# Mutating a helical minibinder against bacteriohemerythrin

Target, bacteriohemerythrin from Burkholderiales: MTTSLRQPRHSVVDWSDAHALGLEEIDAQHRLLFDLINDLWHHLVRRSARTDVQATLTALERCALSHFATEETFMRVTGYPHLAAHMAEHADFVDRIGREKTAVMRDQPLSFDLLSYLKGWLSDHILRADADFTRMARIAHGALASPHTSEPPSPSFWQRLRGWW

Starting minibinder, 72 residues: MKLSKKERKKVIRKILRLFKKYHKKQEKNFEELKKEIGKKNPELRKIIKRLRKSFGKHHEKHMKEGREELKR

A model of the two together, with the target as the first chain:
Amino acid sequence: MTTSLRQPRHSVVDWSDAHALGLEEIDAQHRLLFDLINDLWHHLVRRSARTDVQATLTALERCALSHFATEETFMRVTGYPHLAAHMAEHADFVDRIGREKTAVMRDQPLSFDLLSYLKGWLSDHILRADADFTRMARIAHGALASPHTSEPPSPSFWQRLRGWW
Amino acid sequence: MKLSKKERKKVIRKILRLFKKYHKKQEKNFEELKKEIGKKNPELRKIIKRLRKSFGKHHEKHMKEGREELKR
Repeated sequence: MTTSLRQPRHSVVDWSDAHALGLEEIDAQHRLLFDLINDLWHHLVRRSARTDVQATLTALERCALSHFATEETFMRVTGYPHLAAHMAEHADFVDRIGREKTAVMRDQPLSFDLLSYLKGWLSDHILRADADFTRMARIAHGALASPHTSEPPSPSFWQRLRGWW
Repeated sequence: MKLSKKERKKVIRKILRLFKKYHKKQEKNFEELKKEIGKKNPELRKIIKRLRKSFGKHHEKHMKEGREELKR
């Protein structure tokens, strides 16, 4: 409950246990993407120099691209039926960051609307779209493994492939 | 419908090669990002370092599990 910032009236959605998909490394990456968005919030409140804002935007863009490519690779190899829609959501997020980078390069201040969008987008995407992939991976694993009544652990990529041959 | 043991191993090797290529690209991107950010924002550097570590652990896990699949 630190207080380096004195006056926030409204909090934006932060990472919480509700965002946990049960995929340890993916969950860790989601937490860290929230951390990058929170770093942008700090820059907005502190009115940080353009170079500091641009560094965080660049980090967010490149880290998000790497994270999304990891997800998309798994979805492609596993045959996830909603890959195209999922990639479109990823592209929208990256495009919005890119537009803000351009605006900041042109000496426009960091946008509160961007930060609100980014936090909301990331939270919704995890809770809805990434959860759909995780749910479908569990169903495919269970259908190939055996009948059961309890929810199995999230299968690894290789465990899913083993069930297909 | 079912792959032979030989066909399965061929597919696994292709996937492992794809993961290696992808990991190289991720590492290159993190090295470039590290250079661009420099040392002037320690909290940002901490977040990036943790992300890079997470991607590395993810890669190592999948390579290890993939090699075990080759033994089956």

The site on the target was mostly helical. It took in an acid-rich stretch from E24 to D39, a mixed polar and nonpolar stretch from D52 to V77, and a C-terminal segment carrying the aromatics F157, W158 and W165.

All structures and changes in binding described here were predicted by calculation, and none was measured. Each mutant was built on the best design so far, called the reference, and compared with it.

## 1. V11A/K40G/I47K/F55L

These mutations fell in binder helix 1 (V11), the connecting loop (K40) and helix 2 (I47 and F55). The starting design could not be placed reliably on the target, so the old residues had no contacts to assign. The mutant was predicted to bind better and became the reference.

K47 formed salt bridges with target D35 and D39, and L55 lay against target E25 and Q29. A11 only grazed target W165, and G40 made no lasting contact. A positive charge beside two aspartates plausibly helped to seat the binder, but the gain could not be credited to any one mutation.

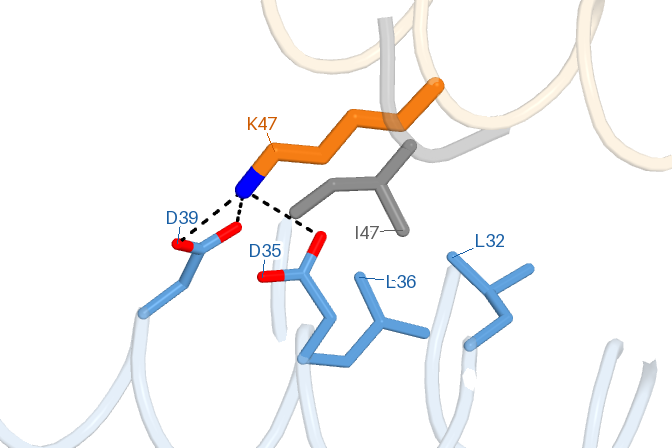
I47K beside target L32, D35, L36 and D39, with the old side chain in gray, the new one in orange and target residues in blue. Here and below, any dashes link polar atoms that lie close in one sampled model; only those that persist from model to model count as bonds in the text.

## 2. E36R

Binder E36, in helix 1, rested against target T58 and formed a salt bridge with target R62. Arginine here was predicted to be harmful. The binder no longer had a dependable placement, probably because an attractive pair had become two neighboring positive charges.

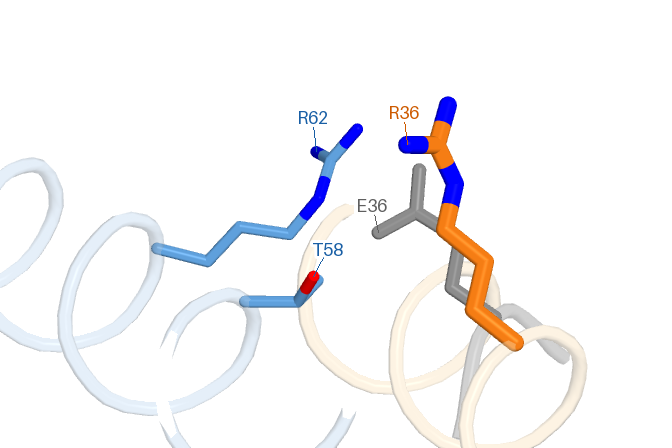
E36R with target T58 and R62.

## 3. F19V

The ring of F19, in binder helix 1, sat among target T73, F74, F157 and W158. The valine mutant was predicted to bind worse, and its position on the target was uncertain. Valine was likely unable to span a patch where a target helix met the C-terminal aromatics.

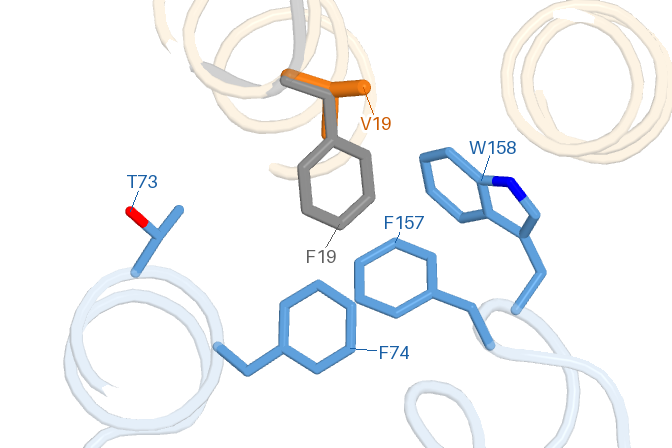
F19V among target T73, F74, F157 and W158.

## 4. K47F

In the reference, binder K47 paired with target D35 and D39. The calculation strongly disfavored phenylalanine and found no convincing binding mode. An uncharged ring cannot replace those salt bridges, which suggested that the lysine's charge mattered.

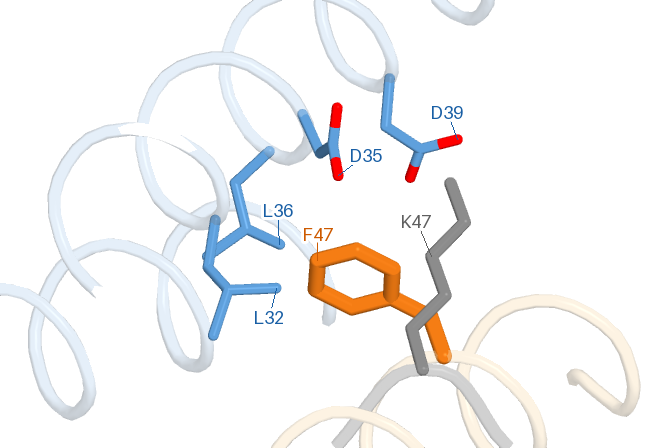
K47F near target L32, D35, L36 and D39.

## 5. F19I

Isoleucine replaced binder F19, the residue nestled against target T73, F74, F157 and W158. This was predicted to be very harmful, and no reliable complex emerged. Isoleucine and valine are both hydrophobic but β-branched, so the patch seemed to need the reach and flat shape of a ring. The contacts did not explain why isoleucine fared worse than valine.

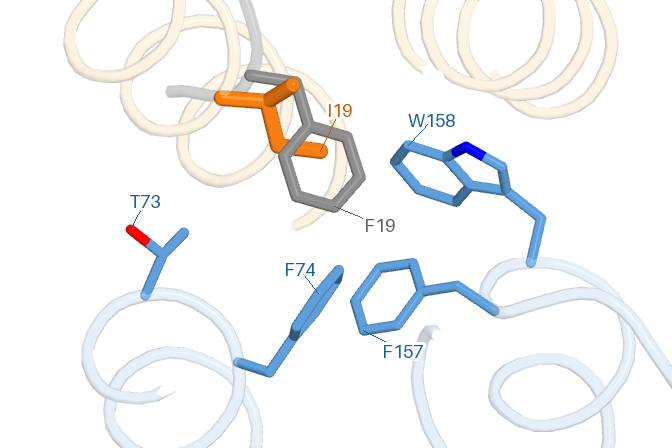
F19I with target T73, F74, F157 and W158.

## 6. Q26H

Binder Q26, in helix 1, hydrogen-bonded to target S66 and T70. Histidine was predicted to be harmless, but it offered no clear gain and was not kept.

H26 bonded to the same two residues and also leaned on target S66, while binder N29 picked up a hydrogen bond and packing with target R62. Like glutamine, histidine can both donate and accept hydrogen bonds, which probably let it stand in.

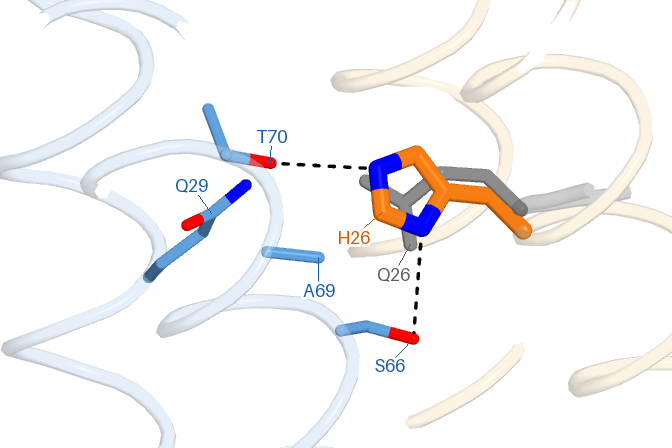
Q26H beside target Q29, S66, A69 and T70.

## 7. L44T

L44, early in binder helix 2, covered target A55 and A59. Threonine was disfavored by the calculation, which left the binder's placement in doubt. Two alanines present a low, nonpolar surface, and a shorter, more polar side chain presumably covered it poorly.

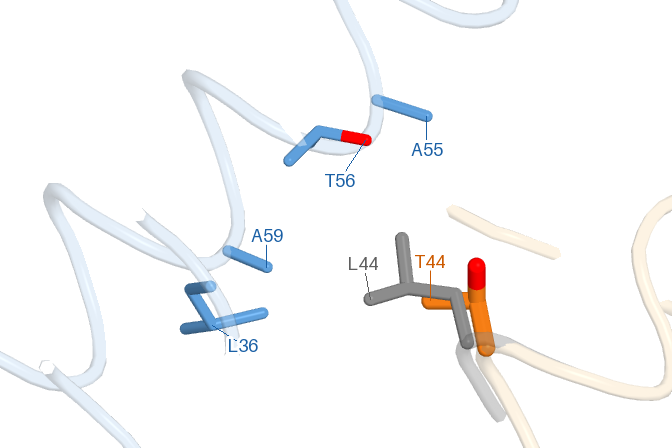
L44T, with the mutant laid onto the reference's pose, near target L36, A55, T56 and A59.

## 8. K47P

This mutation put proline in place of the binder lysine that bridged target D35 and D39. The mutant was predicted to bind far worse and could not be docked with confidence. Like phenylalanine, proline removed the charge, the likely common cause. It may also have distorted helix 2, since it lacks a backbone NH.

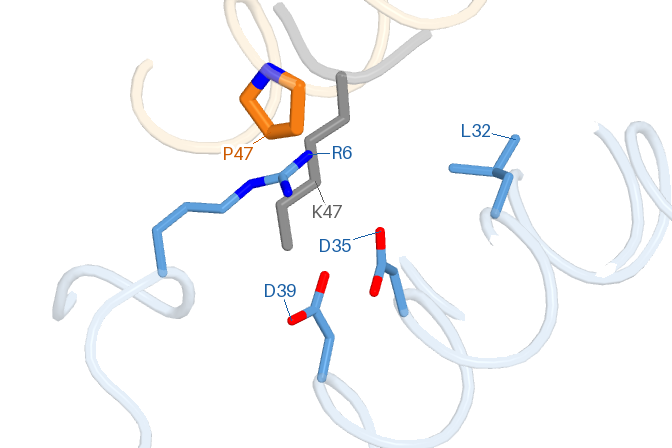
K47P with target R6, L32, D35 and D39.

## 9. S54I

Binder S54, in helix 2, made only glancing contact with target A28. Isoleucine was predicted to be very helpful, and this mutant became the reference.

The contacts did not account for so large a gain. I54 still only brushed target A28, and packing was lost between binder K2 and target W165 and between binder H62 and target E25. A nonpolar side chain may have suited the neighboring alanine better, or steadied the binder's own fold.

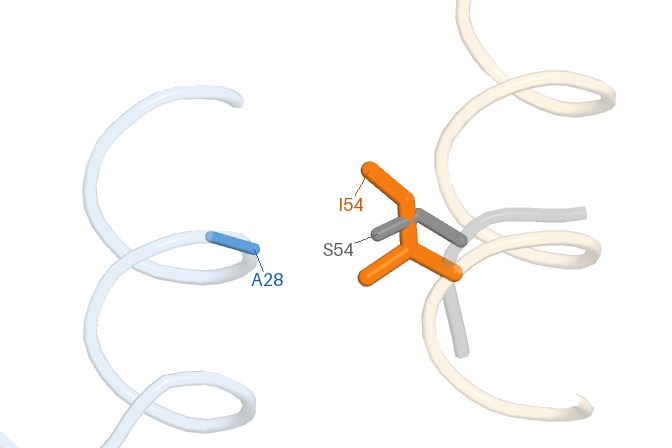
S54I next to target A28.

## 10. L3A

L3, in the binder's N-terminal loop, lay against target W165. With alanine, predicted binding was about the same, so the reference stood.

A3 hardly reached the tryptophan. Binder I37 gained contact with target A55, while binder Y22 lost its packing against target T70 and binder E32 its salt bridge to target R62. The leucine's contact, out at the edge of the interface, appeared dispensable.

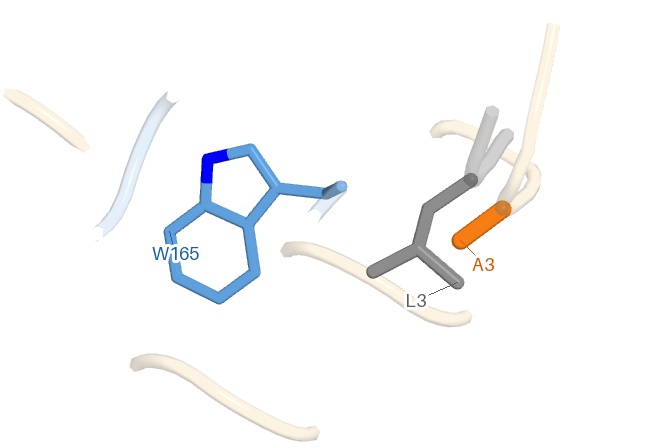
L3A beside target W165.

## 11. E69F

Near the end of helix 2, binder E69 touched target W158 and R162 and formed a salt bridge with the arginine. The calculation was indifferent to phenylalanine, which was not carried forward.

F69 stayed against both residues, and binder I37 again met target A55. Packing a ring against tryptophan and arginine may have made up for the lost salt bridge.

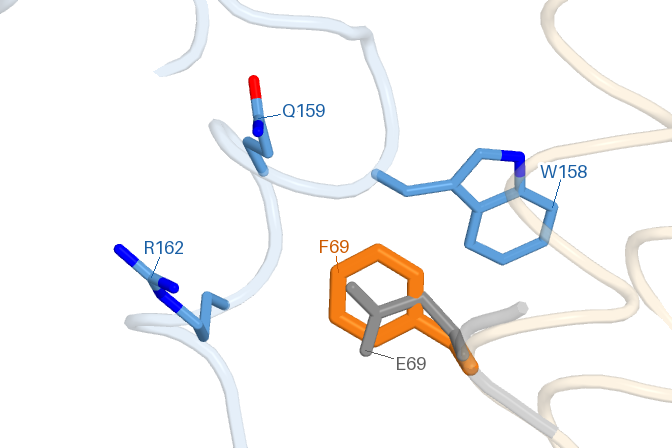
E69F with target W158, Q159 and R162.

## 12. L55M

Binder L55 sat against target E25 and Q29. The methionine mutant was predicted to bind worse. M55 kept only the contact with Q29, so leucine's compact, branched shape probably fitted this spot better than a longer, more flexible chain.

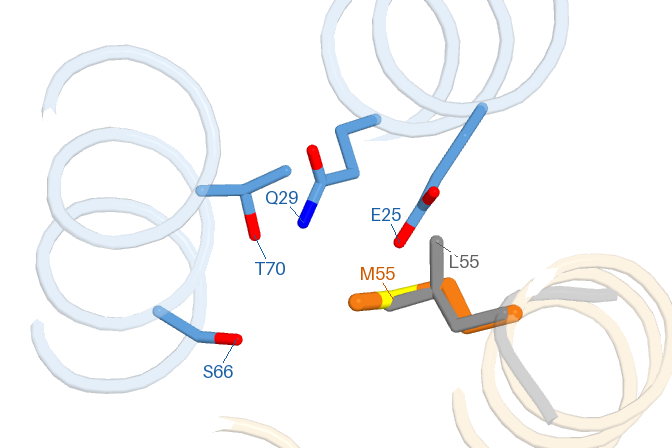
L55M among target E25, Q29, S66 and T70.

## 13. I12E

I12, in binder helix 1, contacted target W158 and W165. Glutamate was predicted to be harmless, and the reference was unchanged. E12 still touched both tryptophans, perhaps through its methylene groups while the carboxylate stayed in solvent.

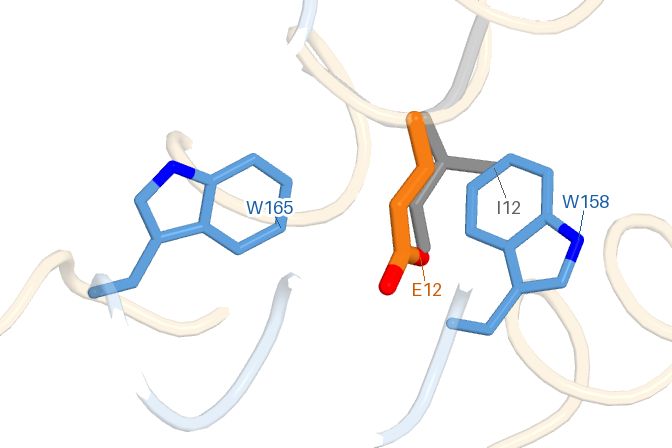
I12E beside target W158 and W165.

## 14. Q26E

Glutamate replaced the binder glutamine that hydrogen-bonded to target S66 and T70. The calculation disfavored this mutation. E26 retained only the bond to S66. Unlike glutamine and histidine, charged glutamate cannot donate a hydrogen bond, and it costs more to remove from water. Either difference could have been responsible.

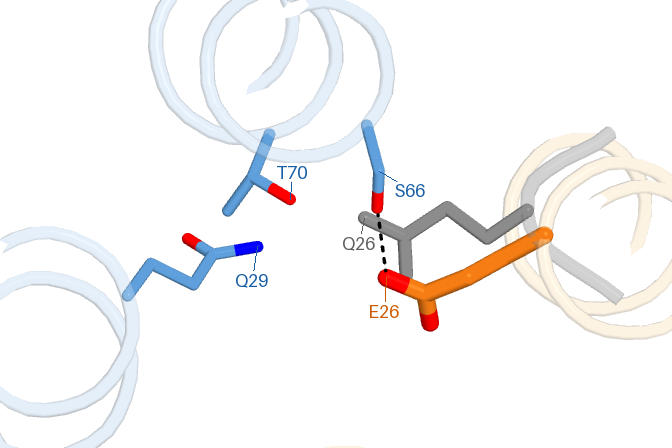
Q26E with target Q29, S66 and T70.

## 15. K2H

Binder K2, in the N-terminal loop, only skimmed target W165. Histidine made no appreciable difference to predicted binding and was not adopted. H2 had no persistent target contact, although binder I37 once more reached target A55. As with L3A, this end of the binder seemed to contribute little.

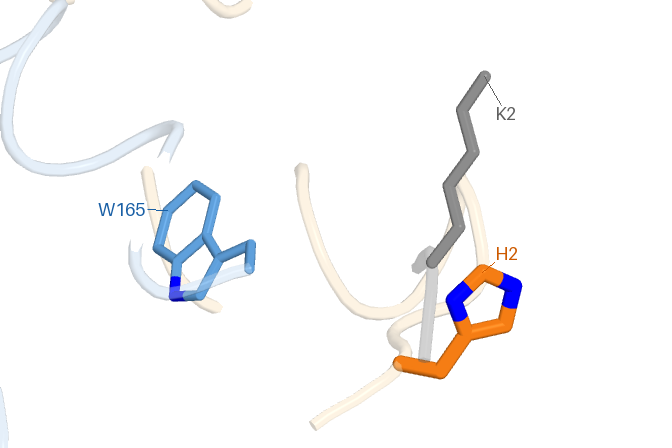
K2H near target W165.

## 16. Y22L

Y22, in binder helix 1, rested on target T70. Leucine was favored by the calculation, and the mutant became the reference.

L22 contacted target A69, T70 and T73. Binder Q26 gained packing against target S66, as did binder I37 against target A55. In exchange, binder I15 lost contact with target F157, binder L55 with target E25, and binder E32 lost its salt bridge to target R62. Leucine likely settled among these small side chains more easily than tyrosine, letting helix 1 lie more snugly.

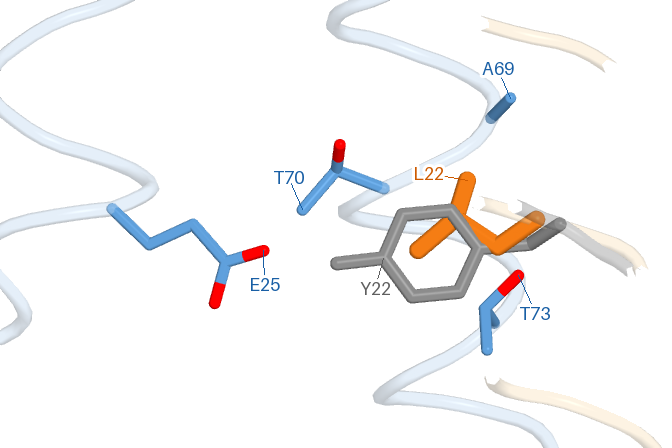
Y22L among target E25, A69, T70 and T73.

## 17. Q26E

With L22 in place, binder Q26 pressed against target S66 and hydrogen-bonded to its backbone and side chain, as well as to target T70. In this background, glutamate was again predicted to be harmful.

E26 kept only the bond to T70, although binder L55 regained contact with target E25. In both backgrounds glutamate held just one of the two partners, consistent with a need for a neutral side chain able to donate hydrogen bonds.

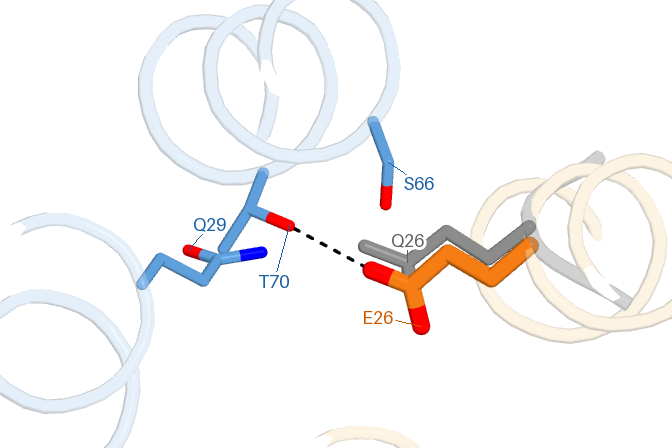
Q26E beside target Q29, S66 and T70.

## The resulting design

The best design was mutant 16, carrying V11A/Y22L/K40G/I47K/S54I/F55L. It was predicted to bind far better than the starting design, and its interface was modelled with confidence.

Final sequence: MKLSKKERKKAIRKILRLFKKLHKKQEKNFEELKKEIGKGNPELRKKIKRLRKILGKHHEKHMKEGREELKR

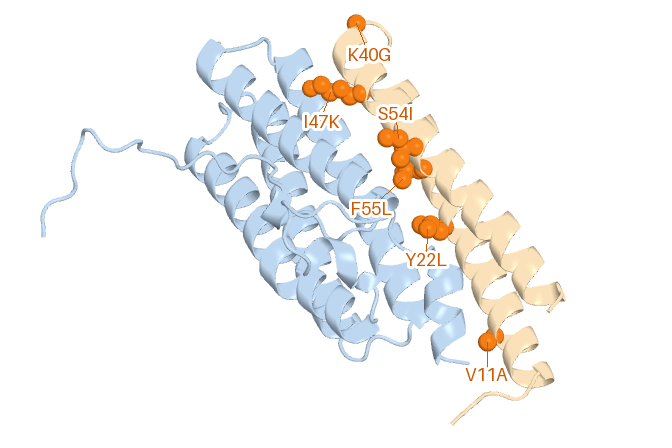
The whole final complex, with the target in pale blue, the binder in pale orange and the side chains that differ from the start as orange spheres.

## What this target wants from a binder

Along binder helix 1, the predictions favored an aromatic ring at position 19 for the patch around target F74, F157 and W158, and leucine over tyrosine at 22. They also favored glutamine or histidine at 26 for target S66 and T70, and an acid at 36 opposite target R62.

Along helix 2, they favored leucine at 44 over target A55 and A59, lysine at 47 for target D35 and D39, and leucine at 55 against target Q29. Isoleucine at 54, beside target A28, gave the largest predicted gain of any step, though for unclear reasons. Binder positions 2, 3, 12 and 69, around the target's C-terminal tryptophans, each tolerated the one substitution tried.

By these predictions, the things to avoid in the binder were β-branched residues at 19, a negative charge at 26, a positive charge at 36, a small polar residue at 44, loss of the lysine at 47 and methionine at 55.